# Nanobody recognition of a bacterial glutaredoxin domain-containing protein

The target, a bacterial glutaredoxin domain-containing protein: MKNPILYTARGCKFCPDVKSYAELAGVELDVVRLSESNPHGLRSAPAIEHKGEIYIGIDDCAAFIRRYAKEAA

The starting nanobody (VHH): EVQLVESGGGLVQPGRSLTLSCAASGFTAYDNFMGWYRQAPGKQRELVAAILRRLTHDADSVKGRFTISRDNAKNSIYLQMNSLRPEDTALYYCARISDARRARADVWGQGTQVTVSS

The predicted pose of the binder on its target:
């Protein structure tokens, strides 16, 4: 089973927030910088990809993390 | 000087509500992962709620009953505690979370006592 992917960028103010929130929730994310790999053509970070779904922005990332943590428990 | 000051604790009857307040100074609470912890006698301190910007988290033991919130103008965070039970009796601490994975904090208040009893 693959971890969800967190896409980050330089100067992304909210990317550390999403990382910290996932850590508190016990959710392991694989972090990818958009400058190194951007297979979906994303224009902003943070974004999470999991099973082909993409969640863009701090609110949608956090909602995904909450849901994922509950299902994995 | 970095400081957290809690207030609002007290003696309440089971089923009642209480709101705790925490005023932060020396840093901006909004820019930090903030939390409420509690410690009952003879037990380890546990995180009960946390807030990072507008994102909130609450522990399974209090889910649905406690709500953390923030007032940026007052540089303060709050804990709304509803449907209080005797097992919620504890010393409640406001804290700045420094290690989210371990739920560890680097700044602590002195605590405010909440006692739920008939």
């Amino acid at each position: 089973m693959k971890n969800p992917i967190l896409y980050t960028a330089r100067g992304c103010k909210f990317c550390p927030d999403v990382k910290s929130y996932a850590e508190l929730a016990g959710v392991e994310l694989d972090v990818v910088r958009l400058s190194e790999s951007n297979p979906h053509g994303l224009r902003s970070a943070p974004a999470i990809e999991h099973k082909g779904e993409i969640y863009i922005g701090i609110d949608d990332c956090a909602a995904f993390i909450r849901r994922y943590a509950k299902e994995a428990a | 000087e970095v400081q957290l000051v809690e207030s609002g604790g007290g003696l309440v009857q089971p089923g009642r509500s209480l709101t705790l307040s925490c005023a932060a100074s020396g840093f901006t609470a909004y820019d930090n992962f903030m939390g409420w912890y509690r410690q009952a006698p003879g037990k380890q301190r546990e995180l009960v709620a946390a807030i990072l910007r507008r994102l909130t988290h609450d522990a399974d033991s209090v889910k649905g009953r406690f709500t953390i919130s923030r007032d940026n103008a007052k540089n303060s965070i709050y804990l709304q505690m509803n449907s209080l039970r005797p097992e919620d009796t504890a010393l409640y601490y406001c804290a700045r979370i420094s290690d989210a994975r371990r739920a560890r904090a680097d700044v602590w208040g002195q605590g405010t006592q909440v006692t739920v009893s008939s």

Residues are numbered sequentially along each chain, not by an antibody scheme. The site is largely helical. The target's Phe14, Tyr21, Leu24, Ile58 and Ala62 offer nonpolar surface, accompanied by the polar Ser20 and the acidic Asp17, Glu23 and Asp59.

The binder initially uses all three complementarity-determining loops: Phe33 from CDR1, residues 52 to 57 from CDR2, and Ala100 and Arg101 from CDR3. Each candidate is made from, and compared with, the best binder so far, called the template. All structures and outcomes described here are computed rather than measured.

## His57Tyr and Arg101Ile

Together, His57Tyr and Arg101Ile are predicted to destabilize the complex. In the template, His57 rests against the target's Leu24, and Arg101 forms a salt bridge with target Glu23. Isoleucine cannot keep that charge pair, but the candidate has no reliable placement, and the effects of the edits cannot be separated.

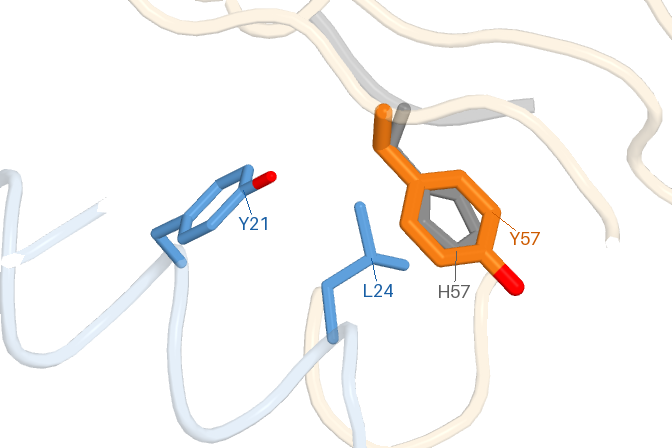
His57Tyr near target Tyr21 and Leu24, with the old side chain gray, the new one orange and target residues blue. The close-ups each come from a single predicted structure, whose polar contacts are dashed; only those that persist from model to model count as bonds in the text.

## Arg101Ala

Arg101Ala is predicted to be neutral, and the template stays. Alanine still touches the target's Glu23 but gives up the salt bridge. That bridge therefore seems dispensable in the starting design, perhaps because the attraction only just repays the cost of stripping water from the charges.

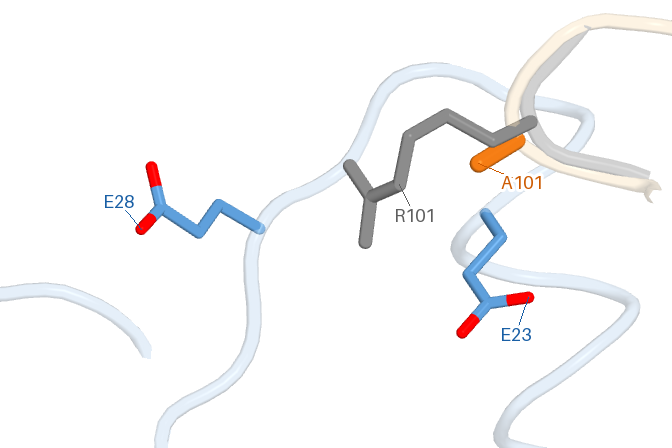
Arg101Ala beside target Glu23 and Glu28.

## Arg101Ile

On its own, Arg101Ile scores below the template. Arginine's pairing with target Glu23 is removed, and no dependable binding geometry emerges. Since alanine is tolerated, lost charge is an incomplete explanation; a branched, nonpolar side chain may fit poorly beside the carboxylate.

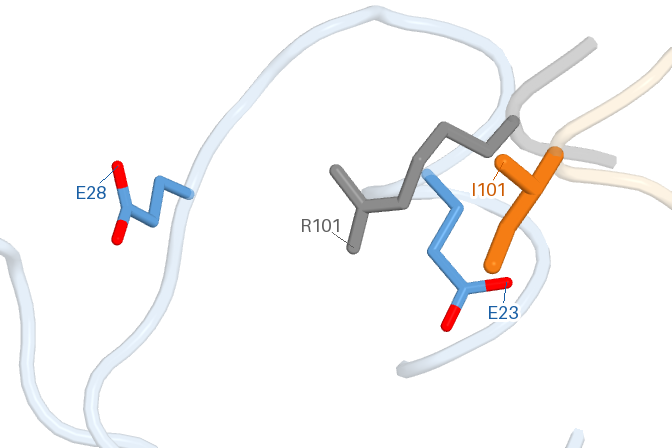
Arg101Ile beside target Glu23 and Glu28.

## Leu52His and Arg101Phe

The combination of Leu52His and Arg101Phe is predicted to be deleterious. Leu52 lies against the target's Asp17, and Arg101 pairs with its Glu23. Both edits introduce rigid rings that may be hard to accommodate, but the candidate's position is too uncertain to implicate either.

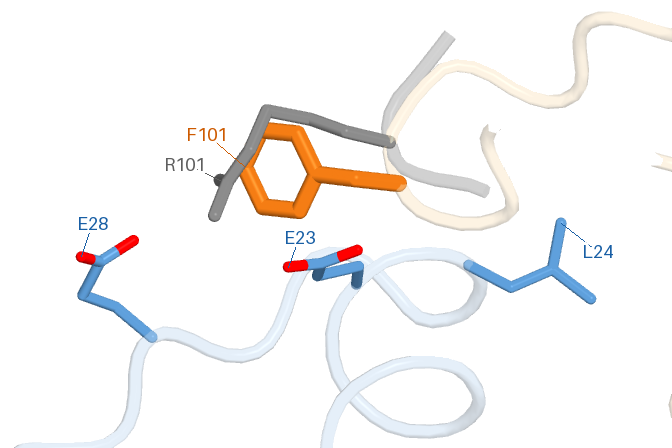
Arg101Phe, overlaid on the template's pose, with target Glu23, Leu24 and Glu28.

## Arg54Tyr and His57Tyr

With Arg54Tyr and His57Tyr, the candidate scores about level with the template and is not retained. Arg54 surrenders its salt bridge to target Asp59, and Tyr54 finds no lasting partner. Tyr57 keeps histidine's contact with target Leu24 and extends to Ala25. A loss and a gain may cancel, or both may be small.

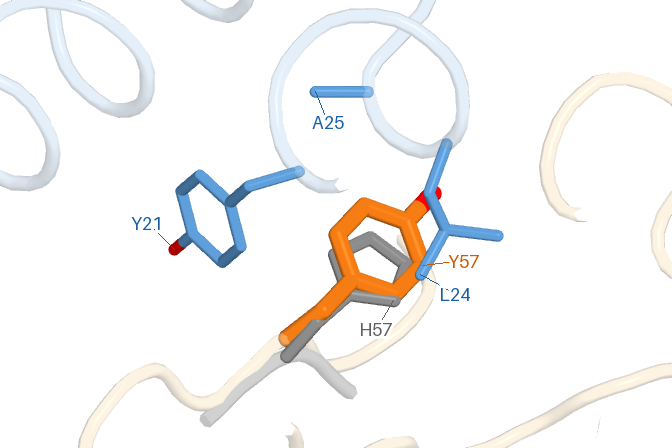
His57Tyr with target Tyr21, Leu24 and Ala25.

## His57Tyr and Ala100Asn

Pairing His57Tyr with Ala100Asn is predicted to stabilize the complex, and both edits enter the template. Where histidine meets only the target's Leu24, the larger tyrosine covers Tyr21, Leu24 and Ala25. Ala100 touches target Ser20 and Leu24, whereas Asn100 lies against Ser20 and Glu23 and hydrogen-bonds to the latter.

Both changes make chemical sense: an aromatic ring buries nonpolar helix surface, and an amide can donate a hydrogen bond to a carboxylate. Neither is tested alone, so the credit belongs to the pair.

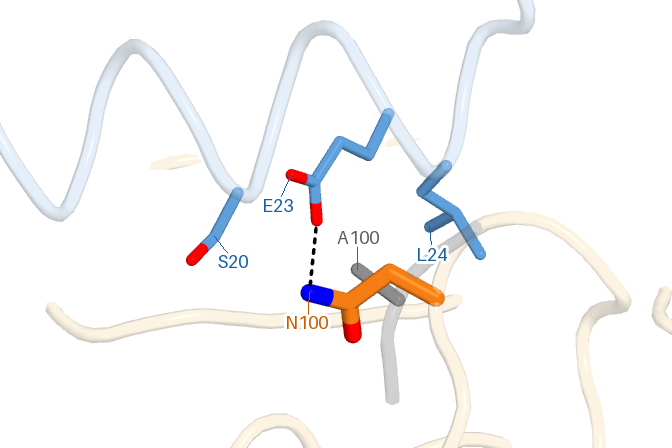
Ala100Asn with target Ser20, Glu23 and Leu24.

## Arg54Tyr and Arg101Ile

The candidate carrying Arg54Tyr and Arg101Ile scores far below the new template. It cannot be placed with confidence. The replaced arginines form salt bridges to the target's Asp59 and Glu23, respectively, so poorer charge matching may contribute, along with the shape of isoleucine.

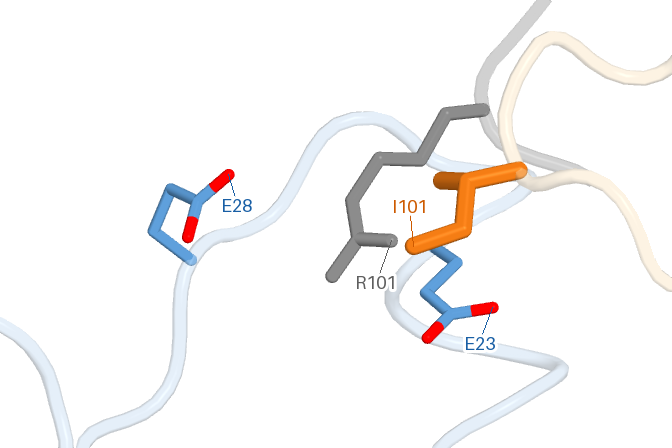
Arg101Ile, overlaid on the template's pose, with target Glu23 and Glu28.

## Arg101Ile in the Tyr57, Asn100 template

Arg101Ile alone is predicted to destabilize this complex greatly. The charged partner of target Glu23 disappears, and the binding geometry is again unresolved. A large penalty thus arises without any edit at binder position 54.

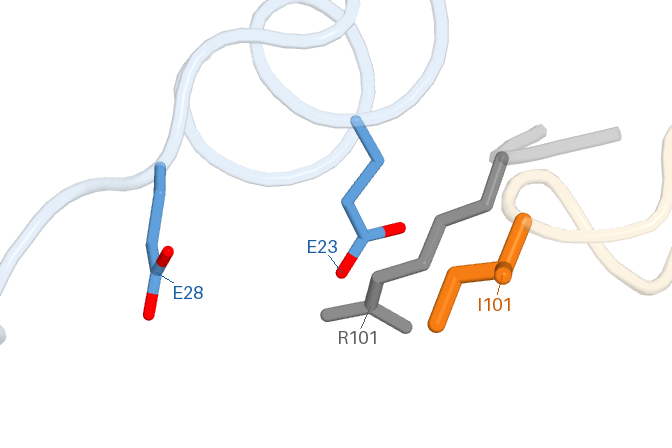
Arg101Ile near the target's Glu23 and Glu28.

## Asn100Ser and Arg101Tyr

Asn100Ser with Arg101Tyr is predicted to be deleterious. Serine preserves the contact with target Ser20 and the hydrogen bond to Glu23, but loses asparagine's packing against that glutamate. Tyr101 touches Glu23 without a salt bridge, and the binder's Arg53 no longer nestles against target Asp17. Several modest losses may add up.

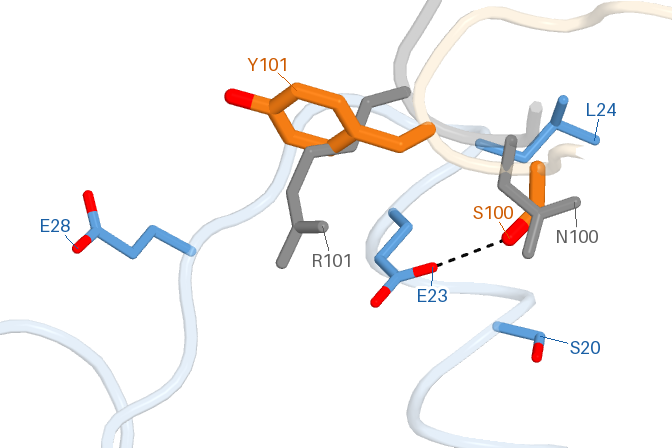
Asn100Ser and Arg101Tyr with target Ser20, Glu23, Leu24 and Glu28.

## Phe33Thr and Asn100Val

Introducing Phe33Thr and Asn100Val gives a candidate that scores far below the template. Threonine removes the ring lying across target Ser20, Tyr21 and Leu24, while valine's side chain cannot replace the hydrogen bond to Glu23. Without a trustworthy model of the new interface, either edit could be responsible.

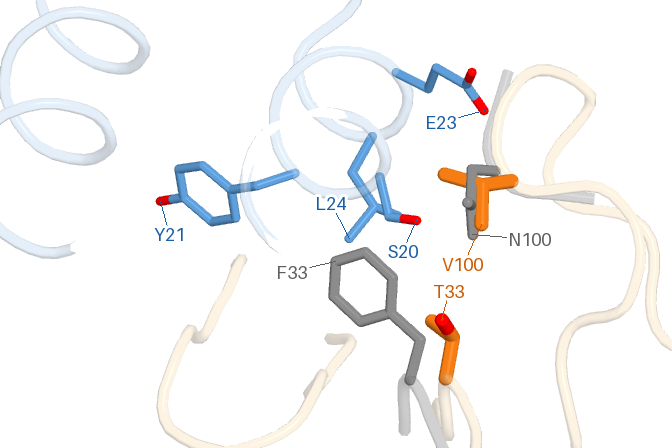
Asn100Val and Phe33Thr with target Ser20, Tyr21, Glu23 and Leu24.

## Arg53Tyr and Asn100Met

Arg53Tyr and Asn100Met are jointly predicted to be strongly deleterious. In the template, Arg53 forms a salt bridge with the target's Asp17, and Asn100 hydrogen-bonds to its Glu23. The replacements are less polar and plausibly serve these carboxylates less well, although their own contacts cannot be established.

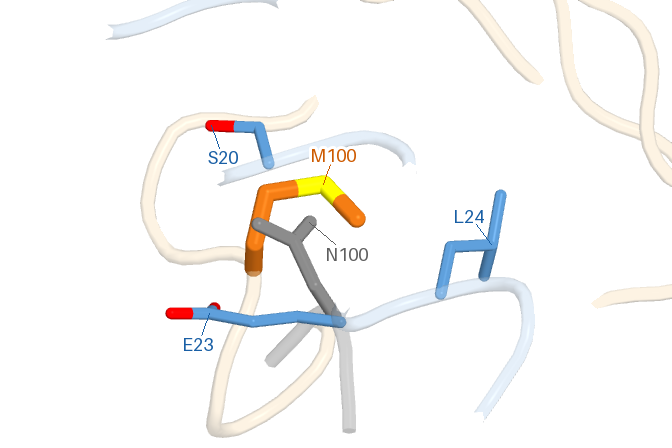
Asn100Met with target Ser20, Glu23 and Leu24.

## Arg101Asn

Arg101Asn scores far below the template. Asparagine is polar but lacks the reach and charge that arginine brings to target Glu23, and the candidate has no well-defined pose. Those properties may matter more here than in the starting design, the only background in which alanine is tested.

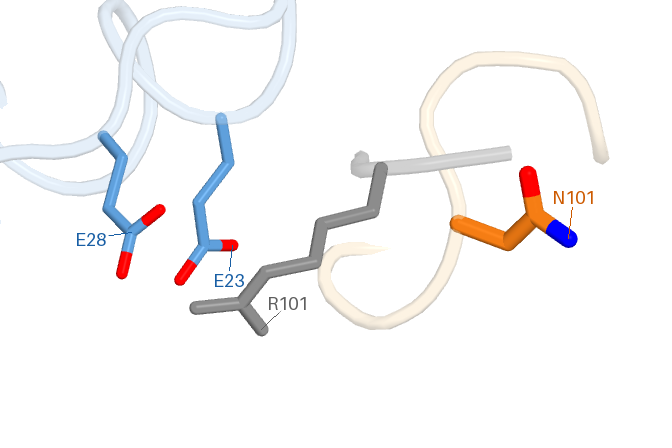
Arg101Asn beside target Glu23 and Glu28.

## Phe33Asn

Phe33Asn is predicted to stabilize the complex greatly and is carried forward. The ring's contacts with target Ser20, Tyr21 and Leu24 give way to a hydrogen bond from Asn33 to Ser20.

CDR2 adjusts as well. The binder's Leu52 gains contact with target Ser20 and Tyr21, while Arg53 exchanges its packing and salt bridge with target Asp17 for a backbone hydrogen bond. Binder Thr56 loses its backbone hydrogen bond to target Tyr21. One reading is that the smaller amide both satisfies the serine hydroxyl and leaves room for CDR2 to settle against the helix. A residue with broad contacts can still be a poor occupant of its position.

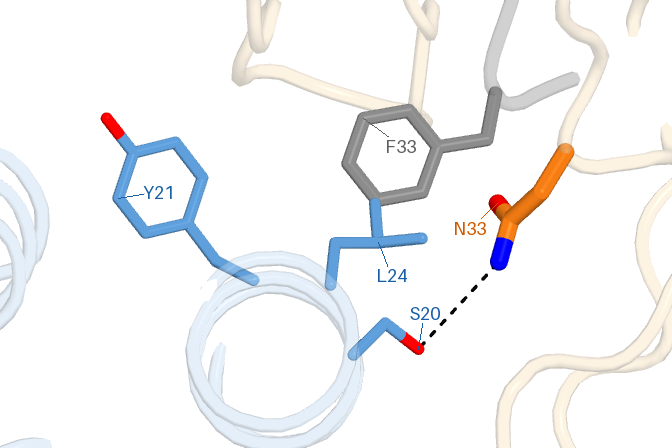
Phe33Asn with target Ser20, Tyr21 and Leu24.

## Arg53Tyr and Tyr57His

Combining Arg53Tyr with the reversion Tyr57His is predicted to be highly deleterious. Tyr57 by now lies against target Tyr21, Leu24, Ala25 and Arg66, a surface histidine probably covers less fully. Arg53 bonds to target Asp17 through its backbone, as tyrosine could in principle do. The candidate's orientation is uncertain, leaving the cause open.

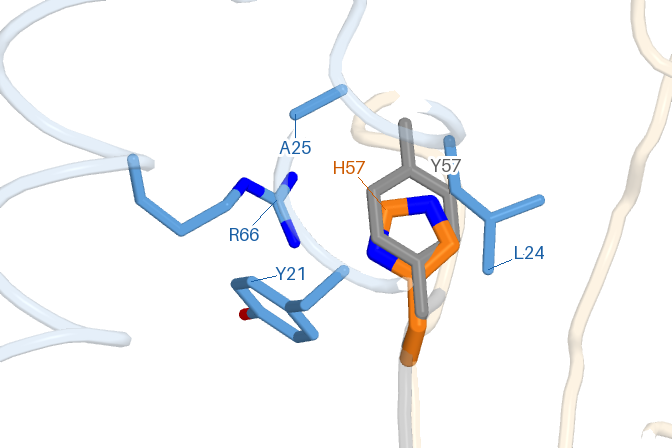
Tyr57His, overlaid on the template's pose, with target Tyr21, Leu24, Ala25 and Arg66.

## Ala29Val and Arg54Tyr

Ala29Val with Arg54Tyr scores above the template, and both edits are kept. Binder position 29 has no persistent target contact before or after. At position 54, tyrosine retains the contact with target Phe14 and the backbone hydrogen bond to Asp17. It adds packing against Asp17 but gives up Ile58 and the Asp59 salt bridge.

An aromatic neighbor for Phe14 may outweigh the lost charge pair. Tyr54 finds no partner when tried in the starting background, which suggests that its role depends on how CDR2 sits. An indirect contribution from Val29 remains possible.

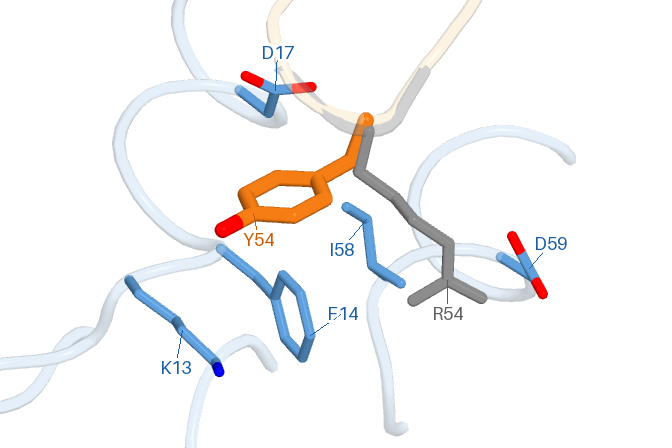
Arg54Tyr with target Lys13, Phe14, Asp17, Ile58 and Asp59.

## Asn100Tyr

Asn100Tyr is predicted to destabilize the complex. In this template, asparagine hydrogen-bonds to target Ser20 and Glu23 and fits against Glu23 and Leu24; tyrosine merely grazes Glu23. The binder's adjacent Arg101 also loses its salt bridges to target Glu23 and Glu28, suggesting that the bulky ring displaces this part of CDR3.

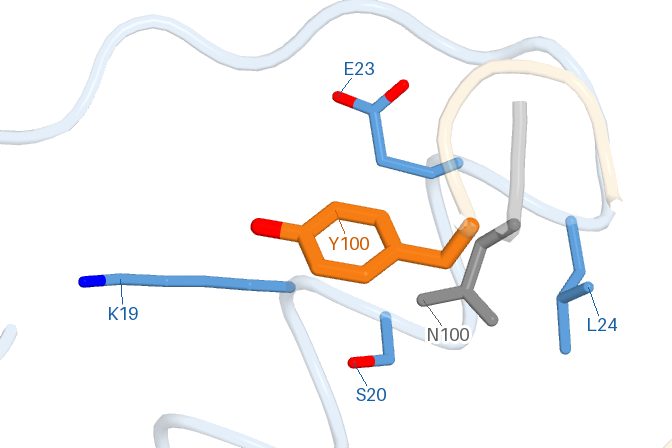
Asn100Tyr with target Lys19, Ser20, Glu23 and Leu24.

## Thr56Leu and Tyr57Trp

Thr56Leu plus Tyr57Trp is predicted to be neutral, leaving the template unchanged. Either residue at 56 only brushes target Tyr21. Trp57 retains target Tyr21 and Leu24, but loses Ala25, Arg66 and tyrosine's hydrogen bond to the Leu24 backbone. Binder Lys63 also approaches the similarly charged target Arg66. These changes do not explain the even outcome, though the larger ring may compensate.

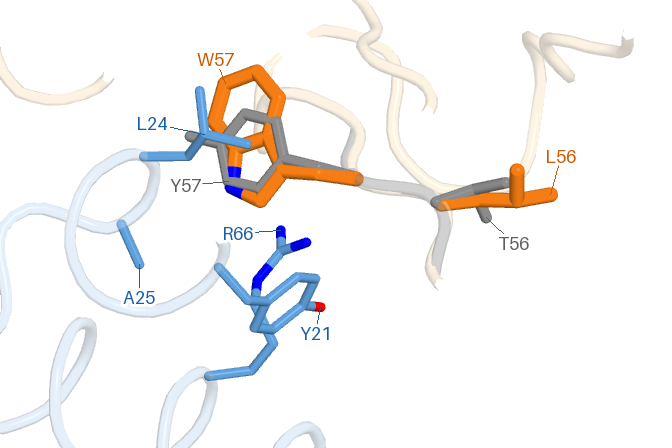
Tyr57Trp and Thr56Leu with target Tyr21, Leu24, Ala25 and Arg66.

## Arg53Gly and Tyr54Asn

The candidate with Arg53Gly and Tyr54Asn scores below the template. Gly53 loses the backbone hydrogen bond to target Asp17 and scarcely reaches it. Asn54 keeps its backbone bond and the contact with target Phe14, trading packing against Asp17 for another hydrogen bond.

Elsewhere, binder Leu52 loses contact with Asp17, and binder Leu55 and Tyr57 lose their hydrogen bonds to target Asp17 and Leu24, respectively. Framework Leu47 gains contact with Leu24. The pattern suggests a loosened CDR2, possibly through glycine's flexibility, although neither edit is isolated.

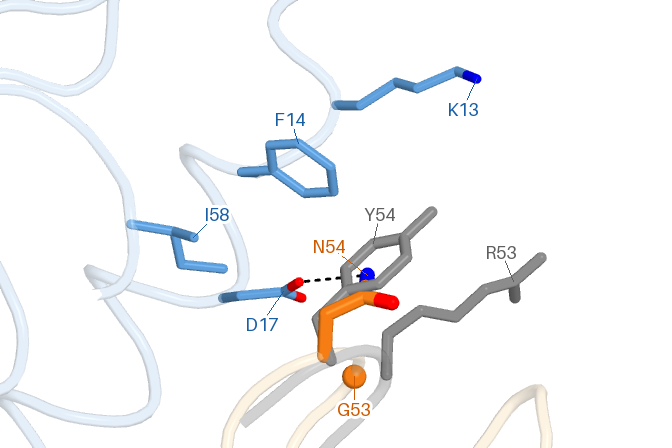
Tyr54Asn and Arg53Gly with target Lys13, Phe14, Asp17 and Ile58.

## The resulting design and the target's preferences

The best design overall: EVQLVESGGGLVQPGRSLTLSCAASGFTVYDNNMGWYRQAPGKQRELVAAILRYLTYDADSVKGRFTISRDNAKNSIYLQMNSLRPEDTALYYCARISDNRRARADVWGQGTQVTVSS

It carries Ala29Val, Phe33Asn, Arg54Tyr, His57Tyr and Ala100Asn, scores far above the starting nanobody, and has a confidently predicted interface.

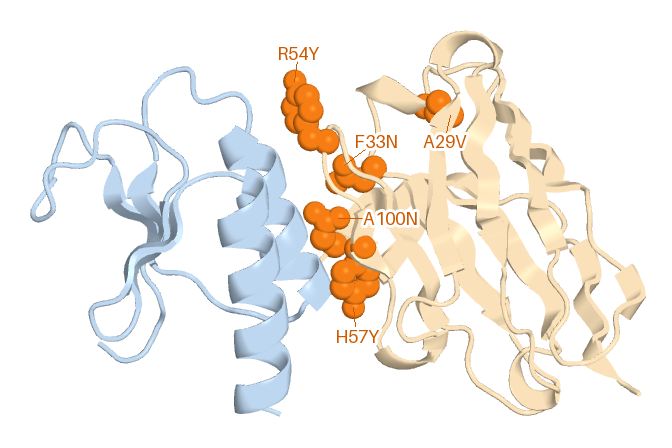
The whole final complex, with the target pale blue, the binder pale orange and side chains that differ from the start as orange spheres.

The predictions favor a CDR2 that combines backbone hydrogen bonding with nonpolar coverage. Binder residues 53 to 55 hold the target's Asp17 through their backbone, while Leu52 and Leu55 between them cover target Tyr21, Leu24, Ile58 and Ala62. In this setting, aromatic side chains suit binder position 54, beside target Phe14, and position 57, over target Tyr21 and Leu24. The binder's Asp58 and Asp60 form salt bridges with target Arg66, though no edit tests them.

Around target Ser20 and Glu23, the predictions favor compact hydrogen-bonding side chains, specifically asparagine at binder positions 33 and 100, with arginine at 101 to reach target Glu23 and Glu28. They disfavor phenylalanine at 33, tyrosine at 100, and isoleucine or asparagine at 101. On the weaker evidence of paired edits, they also argue against replacing the binder's Arg53 or putting valine or methionine at 100.